# Fitting an antibody to the antitoxin PezA

On the antitoxin PezA from Eubacteriales, the site to be covered mixes greasy isoleucine and valine side chains with acids, arginines and exposed backbone. A binder must bury the nonpolar parts without leaving polar groups stranded, away from both water and a partner. The binder here is an antibody Fv.

Target sequence, possibly a single domain: MILGERIKLLRKTLNLSQSEFGKKLGITESAVCSYENNRRIPSEQVIMAICREFNVNRPWLMDDEKNDMFLPEPIGILDELIVQYNLNDTEMEILKNYLALSITEREEFIKTLKKIF

Starting design: VH: QVQLVQSGAEVKKPGASVKVSCRASGYDFTKYFISWVRQAPGQGLEWMGWISPKSGKTDYSQKLQGRVTMTTDTSTNTVYMELRTLQSDDTAVYYCARISPYYYYYGYGNGFGVWGQGTTVTVSS VL: DVVMTQSPLSLPVTLGQPASISCRSSQSLEDDFGNNYLNWFQQGPGQSPRRLIYKASNRDSGVPDRFSGSGSGTDFTLKISRVEAEDVGVYYCMQFFEMPFTFGGGTKVEIK

Co-folded model of the target and the binder:
């Protein structure tokens, strides 16, 4: 399958009309139809919107064959940061651990860092 | 270096067929579509269609539907365009060009940034 | 099909002077995100087309800064601030908003 057919398969899997799908992405029904029928090549913005809105695995959407359609977990604020800033595994783990601290623990951690710098 | 290298010039009679090759190098052949564009003498450019080397999927302009066939050989990174039932108004330079399955934000590697050198096809009686 | 109309068809210019080429589309080339899907190409005698401008205003790599593109929607302009001898050739606009992709009729730039 090529990209347009995958977009259609995604929409059908979500049980959305072209109008409903477009509304969630901020694009017209006519645009959705054009993408699905390979009459219009989607932009990076369209690809990013699909992946963000529907928790779609970008490799599945773009390359296909060996990837699940959806990511295993819903996109949260942490996942948005990872995608938007292209965080590596170490950066992701640091952020997760920092945010898991209580407010008091974060304050103590920052105080300790300031002593070093 | 990204390159598209096409087969040499052809002279054909009306009713014959022509098959033009376009060999890609310097990039992952399966990640980009190849589009064909032709230019009649003294005329502008006309889009003919595209092929996905990965899936073999094609889309042809309605004007040429039924007369054109595009195929690929992934072992040689080559696209072929065959035009059948040639007429004198098919005399043109035929170009292959690389297109992306989606348009990148910065434009690199999308829409017609890399072209072959062209193949002159002359149809005369 | 989207019809692309270029003007002028022939543009004789004096070296060092500016040149301006117009391209108009029969429908908007602007998507829901404000991208304008209009490319500009230069074709020298006996050569393949060379992309100059992509997405209306973005200069391609290796293209001199005397070339600039502008416009949105249905009206687009390619400008050459100071024409040089190497700029001779035919210039085409092309829409890649929807298939079939279509080209303007071309503008022949030549030195007076």
């Amino acid at each position: 399958m090529i990209l347009g057919e995958r977009i259609k398969l995604l929409r059908k899997t979500l049980n959305l009309s072209q109008s409903e799908f477009g509304k969630k992405l901020g694009i017209t029904e006519s645009a959705v139809c054009s993408y699905e029928n390979n009459r219009r090549i989607p932009s990076e913005q369209v690809i990013m919107a699909i992946c963000r809105e529907f928790n779609v695995n970008r490799p599945w959407l773009m390359d296909d064959e060996k990837n699940d359609m959806f990511l295993p977990e819903p996109i949260g604020i942490l996942d948005e940061l990872i995608v938007q800033y292209n965080l590596n595994d170490t950066e992701m783990e640091i952020l997760k651990n920092y945010l898991a601290l209580s407010i008091t623990e974060r304050e103590e951690f920052i105080k300790t860092l300031k002593k070093i710098f | 270096q990204v390159q598209l290298v096409q087969s040499g010039a052809e002279v054909k009679k009306p009713g014959a067929s022509v098959k033009v090759s376009c060999r890609a190098s310097g990039y992952d052949f399966t990640k980009y579509f190849i589009s064909w564009v032709r230019q009649a003498p003294g005329q502008g450019l006309e889009w003919m269609g595209w092929i996905s080397p990965k899936s073999g999927k094609t889309d042809y302009s309605q004007k040429l539907q039924g007369r054109v066939t595009m195929t690929t050989d992934t072992s040689t990174n080559t696209v072929y365009m065959e035009l059948r039932t040639l007429q004198s108004d098919d005399t043109a330079v035929y170009y292959c060009a690389r297109i992306s399955p989606y348009y990148y934000y910065y434009g690199y590697g999308n829409g017609f940034g890399v072209w072959g050198q062209g193949t002159t096809v002359t149809v005369s009686s | 099909d989207v019809v692309m109309t270029q003007s002028p068809l022939s543009l004789p210019v004096t070296l060092g002077q500016p040149a301006s080429i117009s391209c108009r589309s029969s429908q908007s080339l602007e998507d829901d995100f404000g991208n304008n899907y209009l490319n500009w190409f230069q074709q020298g005698p006996g050569q393949s087309p060379r992309r100059l401008i992509y997405k209306a205003s973005n200069r391609d790599s290796g293209v001199p800064d005397r070339f600039s593109g502008s416009g949105s929607g249905t009206d687009f302009t390619l400008k050459i601030s100071r024409v040089e001898a190497e700029d001779v050739g035919v210039y085409y606009c092309m829409q890649f908003f929807e298939m079939p992709f279509t080209f303007g009729g071309g503008t022949k730039v030549e030195i007076k």

All structures and binding effects described here are inferred by computation, not observed in experiments. H: and L: mark the binder's heavy and light chains, each numbered sequentially, and residues without a prefix belong to the target. Each variant is built on the best design so far and compared with it.

## H:S55Y and H:Y106D

Q: H:S55 in CDR-H2 only grazes I2, and H:Y106 in CDR-H3 has no stable target contact. What happens when they become tyrosine and aspartate?

A: Predicted binding is improved, and both mutations are carried forward. H:Y55 lies against M1 and I2 and hydrogen-bonds to R6, D63 and the M1 backbone. H:D106 makes no stable contact, while L:M99 and L:F101 lose their packing on I41. A ring tipped with a hydroxyl plausibly suits this mixed patch, although the pairing leaves the credit uncertain.

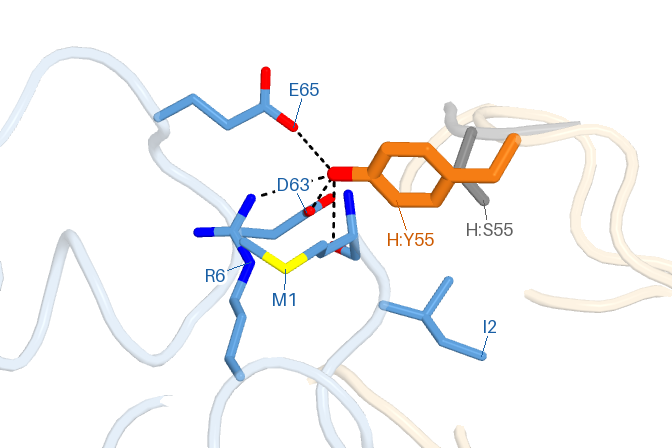
H:S55Y near M1, I2, R6 and D63, with the old side chain gray, the new one orange and target residues blue. The close-ups each come from a single predicted structure, whose polar contacts are dashed; the description keeps to bonds found in a majority of the models.

## H:Y102L and L:D32N

Q: H:Y102 in CDR-H3 rests on the target's L3, and L:D32 in CDR-L1 on I27. How do leucine and asparagine fare in their places?

A: The pair is expected to hurt and is dropped. H:L102 touches L3 and M62, while L:N32 stays on I27 and adds a hydrogen bond to the G26 backbone. These contacts do not explain the loss.

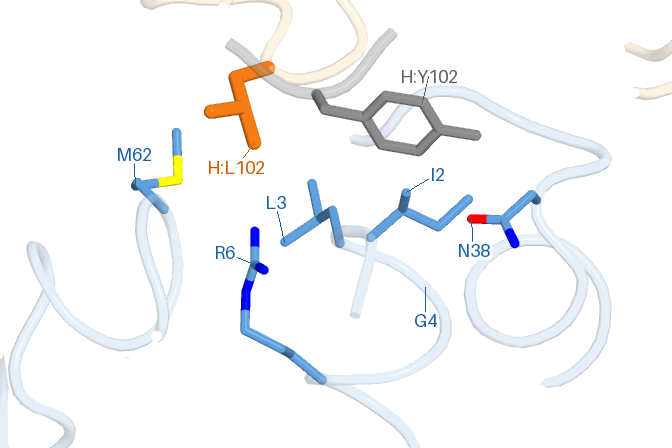
H:Y102L near I2, L3, R6 and M62.

## H:Y104G and L:D31P

Q: H:Y104 in CDR-H3 brushes E44, and L:D31 in CDR-L1 brushes R40 and S43. What follows from putting in glycine and proline?

A: Predicted binding is reduced, so neither stays. H:G104 still brushes E44 and L:P31 settles against R40. Hydrogen bonds even appear from L:Y37 to the I41 and S43 backbone, and between L:F97 and R40. Glycine loosens a backbone and proline restricts it, so either could carry a cost in loop shape.

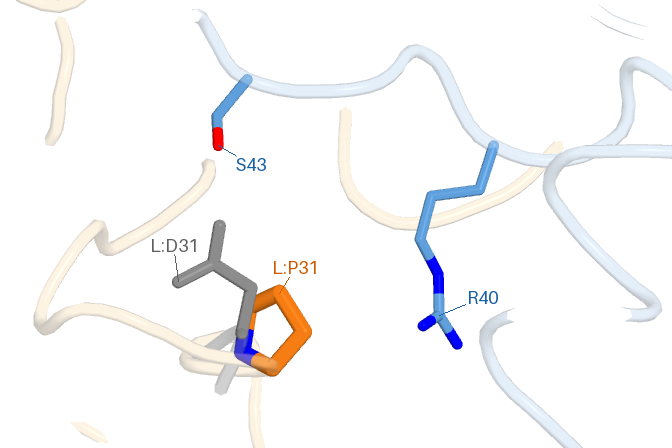
L:D31P beside R40 and S43.

## H:Y104N and L:F97V

Q: H:Y104 has only its light touch on E44, whereas L:F97 in CDR-L3 leans on R40. What do asparagine and valine do here?

A: This variant is set aside, as it is expected to hurt. H:N104 remains marginal to E44, and L:V97 only skims R39, R40 and I41, though H:W50 gains contact with N38. An aromatic face can cover arginine's long side chain better than valine can. That may account for the loss, but the asparagine could also contribute.

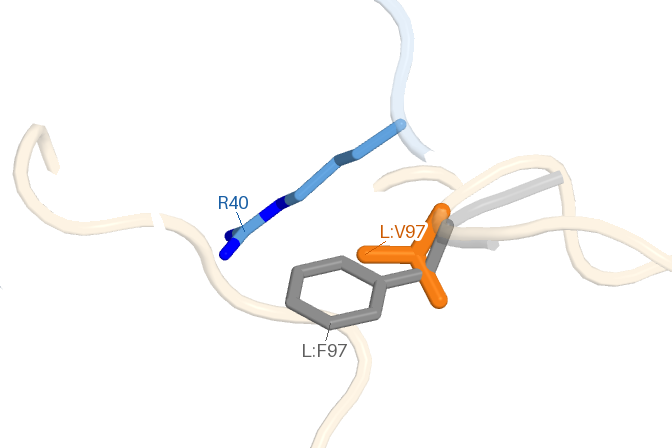
L:F97V beside R40.

## H:Y102L

Q: What if H:Y102, which rests on the target's L3, becomes leucine with no other mutation?

A: Predicted binding is essentially unchanged, and the tyrosine stays. In this model H:L102 only grazes I41 and P42, so the ring seems dispensable. The earlier loss therefore points toward L:D32N, or the combination, despite the hydrogen bond that asparagine added.

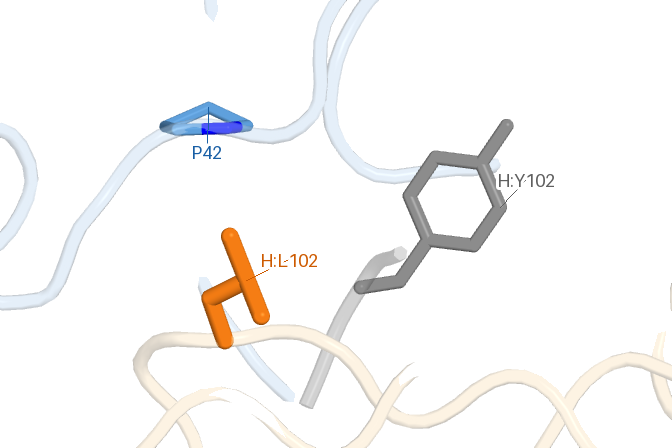
H:Y102L near P42, with the old binder laid onto the new pose.

## L:F33D

Q: L:F33 in CDR-L1 sits against I27, Q45 and V46. What is the effect of aspartate?

A: Predicted binding is sharply reduced, and the mutation is rejected. No reliable pose emerges, so new contacts cannot be described. The likely problem is that a short, charged group replaces a ring covering two hydrophobic side chains. Burying a carboxylate there would strip away its water with little in return.

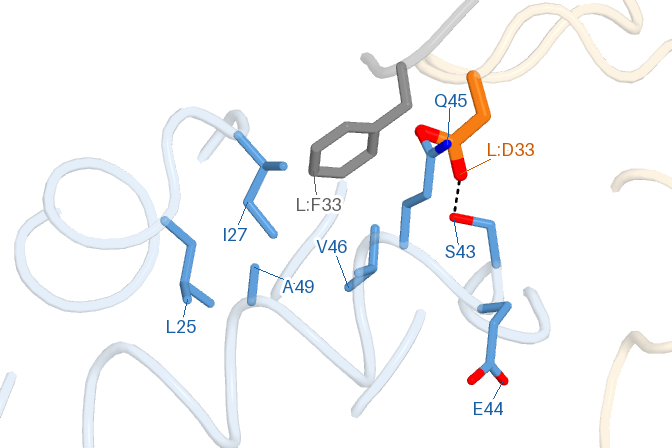
L:F33D with I27, Q45, V46 and neighboring target residues.

## H:S52D

Q: H:S52 in CDR-H2 is just within reach of I2. How does an aspartate do there?

A: It is expected to hurt, so serine remains. H:D52 has no lasting contact with the target. Losing so faint a touch explains little, but an unpaired charge near the nonpolar I2 may be unfavorable.

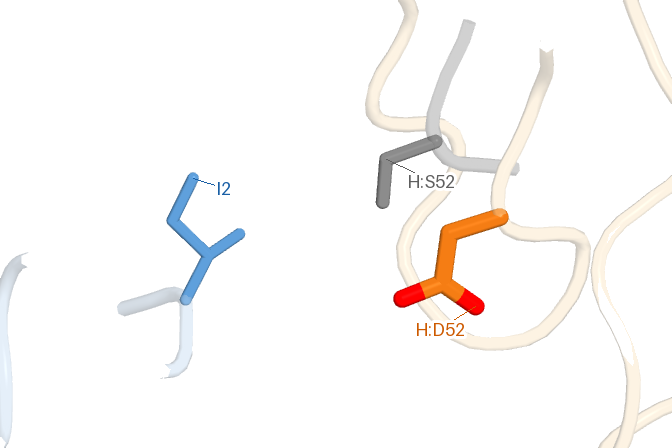
H:S52D near I2.

## L:F33N

Q: What happens when uncharged asparagine takes the place of L:F33 against I27, Q45 and V46?

A: Predicted binding is reduced, though less than with aspartate, and phenylalanine stays. L:N33 holds on to Q45 alone. Elsewhere H:Y102 hydrogen-bonds to the backbone of the target's L3, and H:Y103 meets E44. Leaving I27 and V46 uncovered appears costly even without a charge.

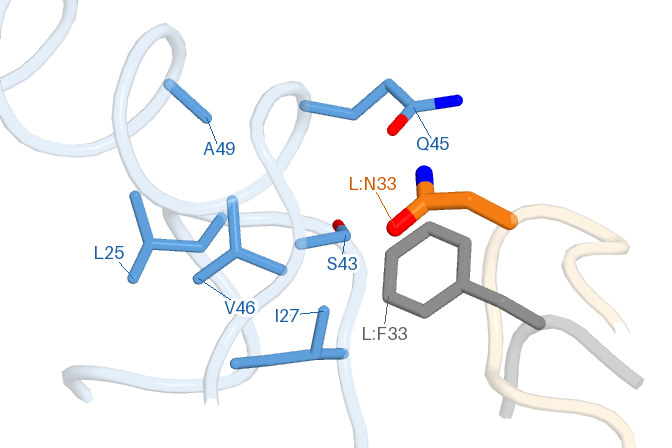
L:F33N with I27, Q45, V46 and neighboring target residues.

## L:F33V

Q: Valine is nonpolar, like L:F33. How does it fare at the ring's position by I27, Q45 and V46?

A: The swap is expected to hurt and is not kept. L:V33 also reaches only Q45. New contacts from H:Y103 to E44, L:D32 to the T28 backbone and L:M99 to R39 do not compensate. The patch seems to need reach as well as hydrophobicity.

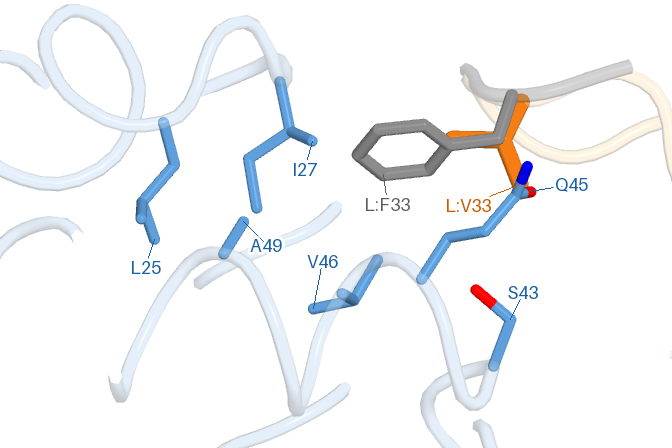
L:F33V with I27, Q45, V46 and neighboring target residues.

## L:F33Y and L:F97Q

Q: L:F33 covers I27, Q45 and V46, and L:F97 leans on R40. What comes of tyrosine at the first position and glutamine at the second?

A: Together they are expected to hurt badly, and both are discarded. L:Y33 retains Q45 and V46 but loses I27, as does its neighbor L:D32. L:Q97 still lies on R40, L:E98 gains a salt bridge to that arginine, and L:M99 reaches R39. Losing I27 echoes the asparagine and valine variants, but the hydroxyl's effect cannot be separated from the removal of the L:F97 ring.

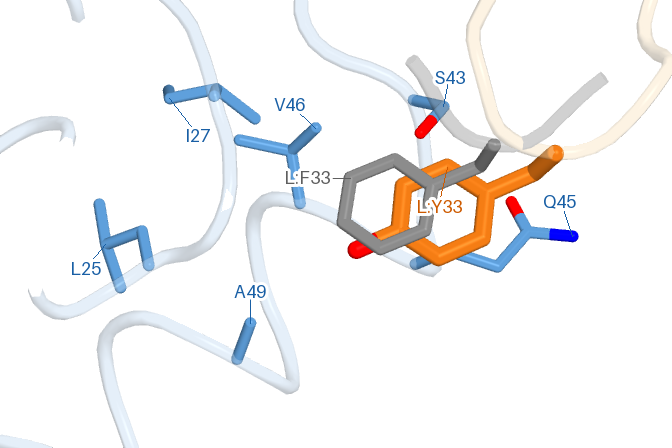
L:F33Y with I27, Q45, V46 and neighboring target residues.

## H:Y104T

Q: H:Y104 makes only glancing contact with E44. What does threonine do as a lone mutation?

A: It is expected to help, and it joins the best design so far. H:T104 has no stable target contact, so contacts offer no explanation. Its branched side chain may favor a useful CDR-H3 shape. Glycine and asparagine lack that branching, but each came with a second mutation, so their own effects are unknown.

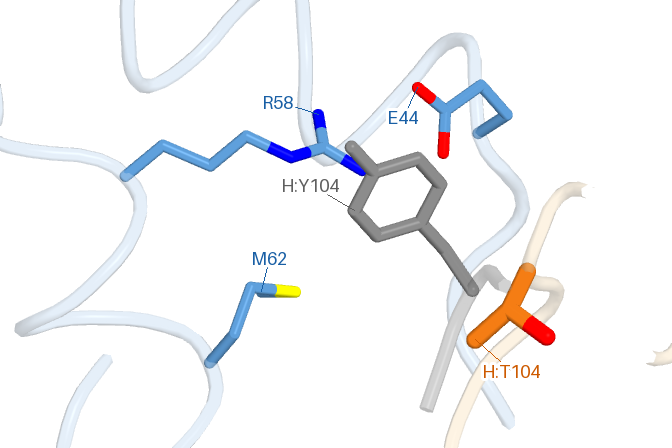
H:Y104T near E44, R58 and M62.

## H:Y103W

Q: H:Y103 in CDR-H3 lies against S43. What does the larger ring of tryptophan bring?

A: Predicted binding stays about level, so tyrosine is retained. H:W103 also lies against S43, and its backbone hydrogen-bonds to the backbone of P42 and E44. Tyrosine makes those same bonds in the starting design, which suggests that the extra ring area adds little.

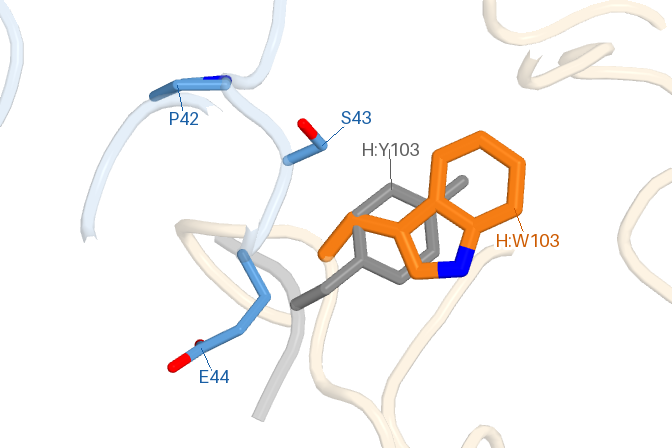
H:Y103W beside P42, S43 and E44.

## H:S100Y

Q: H:S100 in CDR-H3 hardly reaches I41. What changes with a tyrosine?

A: The mutation is expected neither to help nor to hurt appreciably, and it is left out. H:Y100 merely skims I41 and M62. The added bulk seems to be tolerated without finding a surface to settle on.

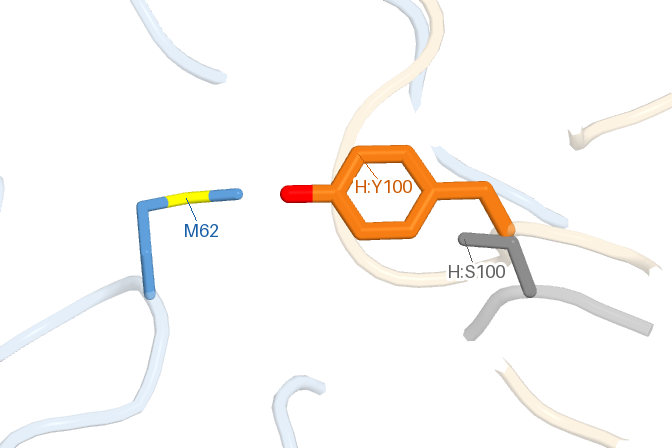
H:S100Y near M62.

## H:G111P

Q: H:G111 in CDR-H3 has no stable contact with the target. What is the result of making it proline?

A: Predicted binding is improved, and the proline is carried forward. H:P111 forms no stable contact either, so the effect is presumably indirect. Replacing the most flexible residue with the most constrained may hold the loop nearer its bound shape, lowering the cost of ordering it.

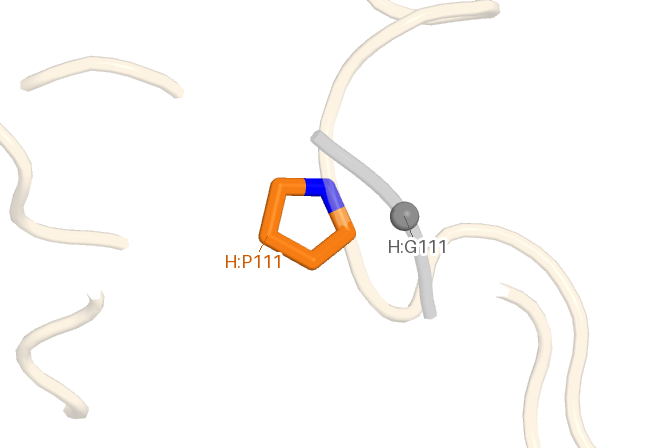
H:G111P, with no target residue close enough to be drawn.

## L:E30Q

Q: L:E30 in CDR-L1 makes no lasting target contact. What happens when glutamine removes its charge?

A: With predicted binding about unchanged, glutamate stays. L:Q30 likewise makes no lasting contact, and the salt bridge from H:K54 to D63 drops out of the model. The charge at position 30 appears to matter little.

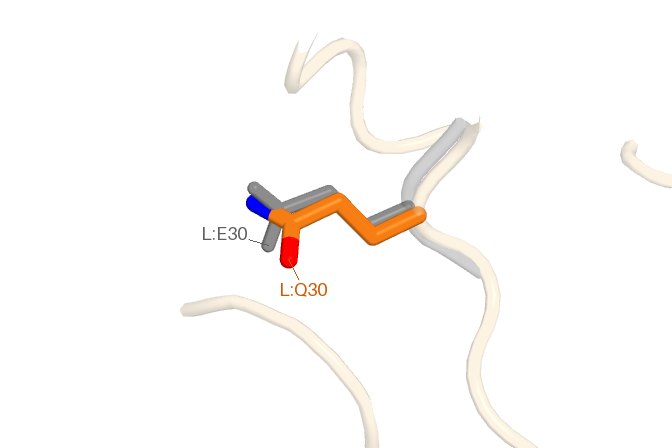
L:E30Q, with no target residue near enough to be shown.

## H:Y103V

Q: In the best design so far, H:Y103 rests on I41 and forms backbone hydrogen bonds with P42 and E44. How does valine compare?

A: Predicted binding is much the same, and the mutation is not adopted. H:V103 keeps both bonds and touches I41 and S43. L:Y37 gains hydrogen bonds to the I41 and S43 backbone, L:F101 replaces L:M99 on I41, and the salt bridge from H:K54 to D63 is lost. Since valine, tyrosine and tryptophan fare alike, this position probably works mainly through its backbone.

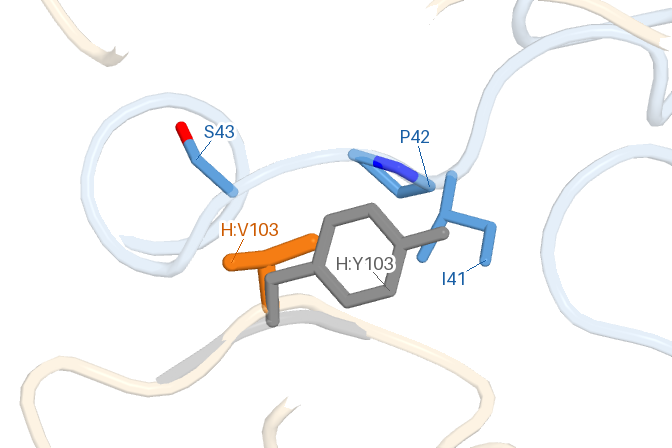
H:Y103V beside I41, P42 and S43.

## What PezA asks of a binder

The best design overall carries H:S55Y, H:Y104T, H:Y106D and H:G111P. Its predicted binding is greatly improved over the start, and its interface is modelled with confidence.

Final design: VH: QVQLVQSGAEVKKPGASVKVSCRASGYDFTKYFISWVRQAPGQGLEWMGWISPKYGKTDYSQKLQGRVTMTTDTSTNTVYMELRTLQSDDTAVYYCARISPYYTYDGYGNPFGVWGQGTTVTVSS VL: DVVMTQSPLSLPVTLGQPASISCRSSQSLEDDFGNNYLNWFQQGPGQSPRRLIYKASNRDSGVPDRFSGSGSGTDFTLKISRVEAEDVGVYYCMQFFEMPFTFGGGTKVEIK

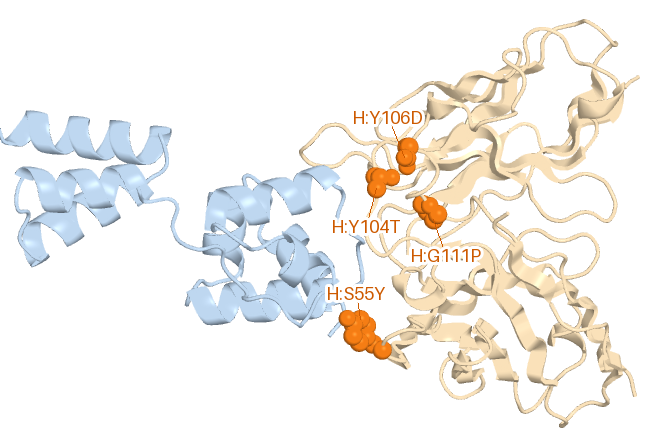
The whole final complex, with the target pale blue, the binder pale orange and side chains that differ from the start as orange spheres.

The predictions favor a large nonpolar ring at L:33, where phenylalanine spans I27, Q45 and V46. They also support keeping L:D32 on I27 and L:F97 on R40, though those positions change only in paired mutations.

At the target's N-terminus, the models favor aromatic cover: H:W50 lies on I2, and H:Y55, introduced together with H:D106, combines packing on M1 and I2 with hydrogen bonds. Nearby, H:K54 and H:K57 pair with D63 and E5.

Along the stretch from R39 to E44, the modelled interface relies on backbone hydrogen bonds from L:M99 and H:Y103. There is room for side-chain variety at H:103, H:102 and H:100. Threonine at H:104 and proline at H:111 are favored without stable target contacts, perhaps because they shape CDR-H3.

The predictions argue against small or charged side chains at L:33, against aspartate at H:52, and against trading away hydrophobic cover for an extra hydrogen bond or salt bridge.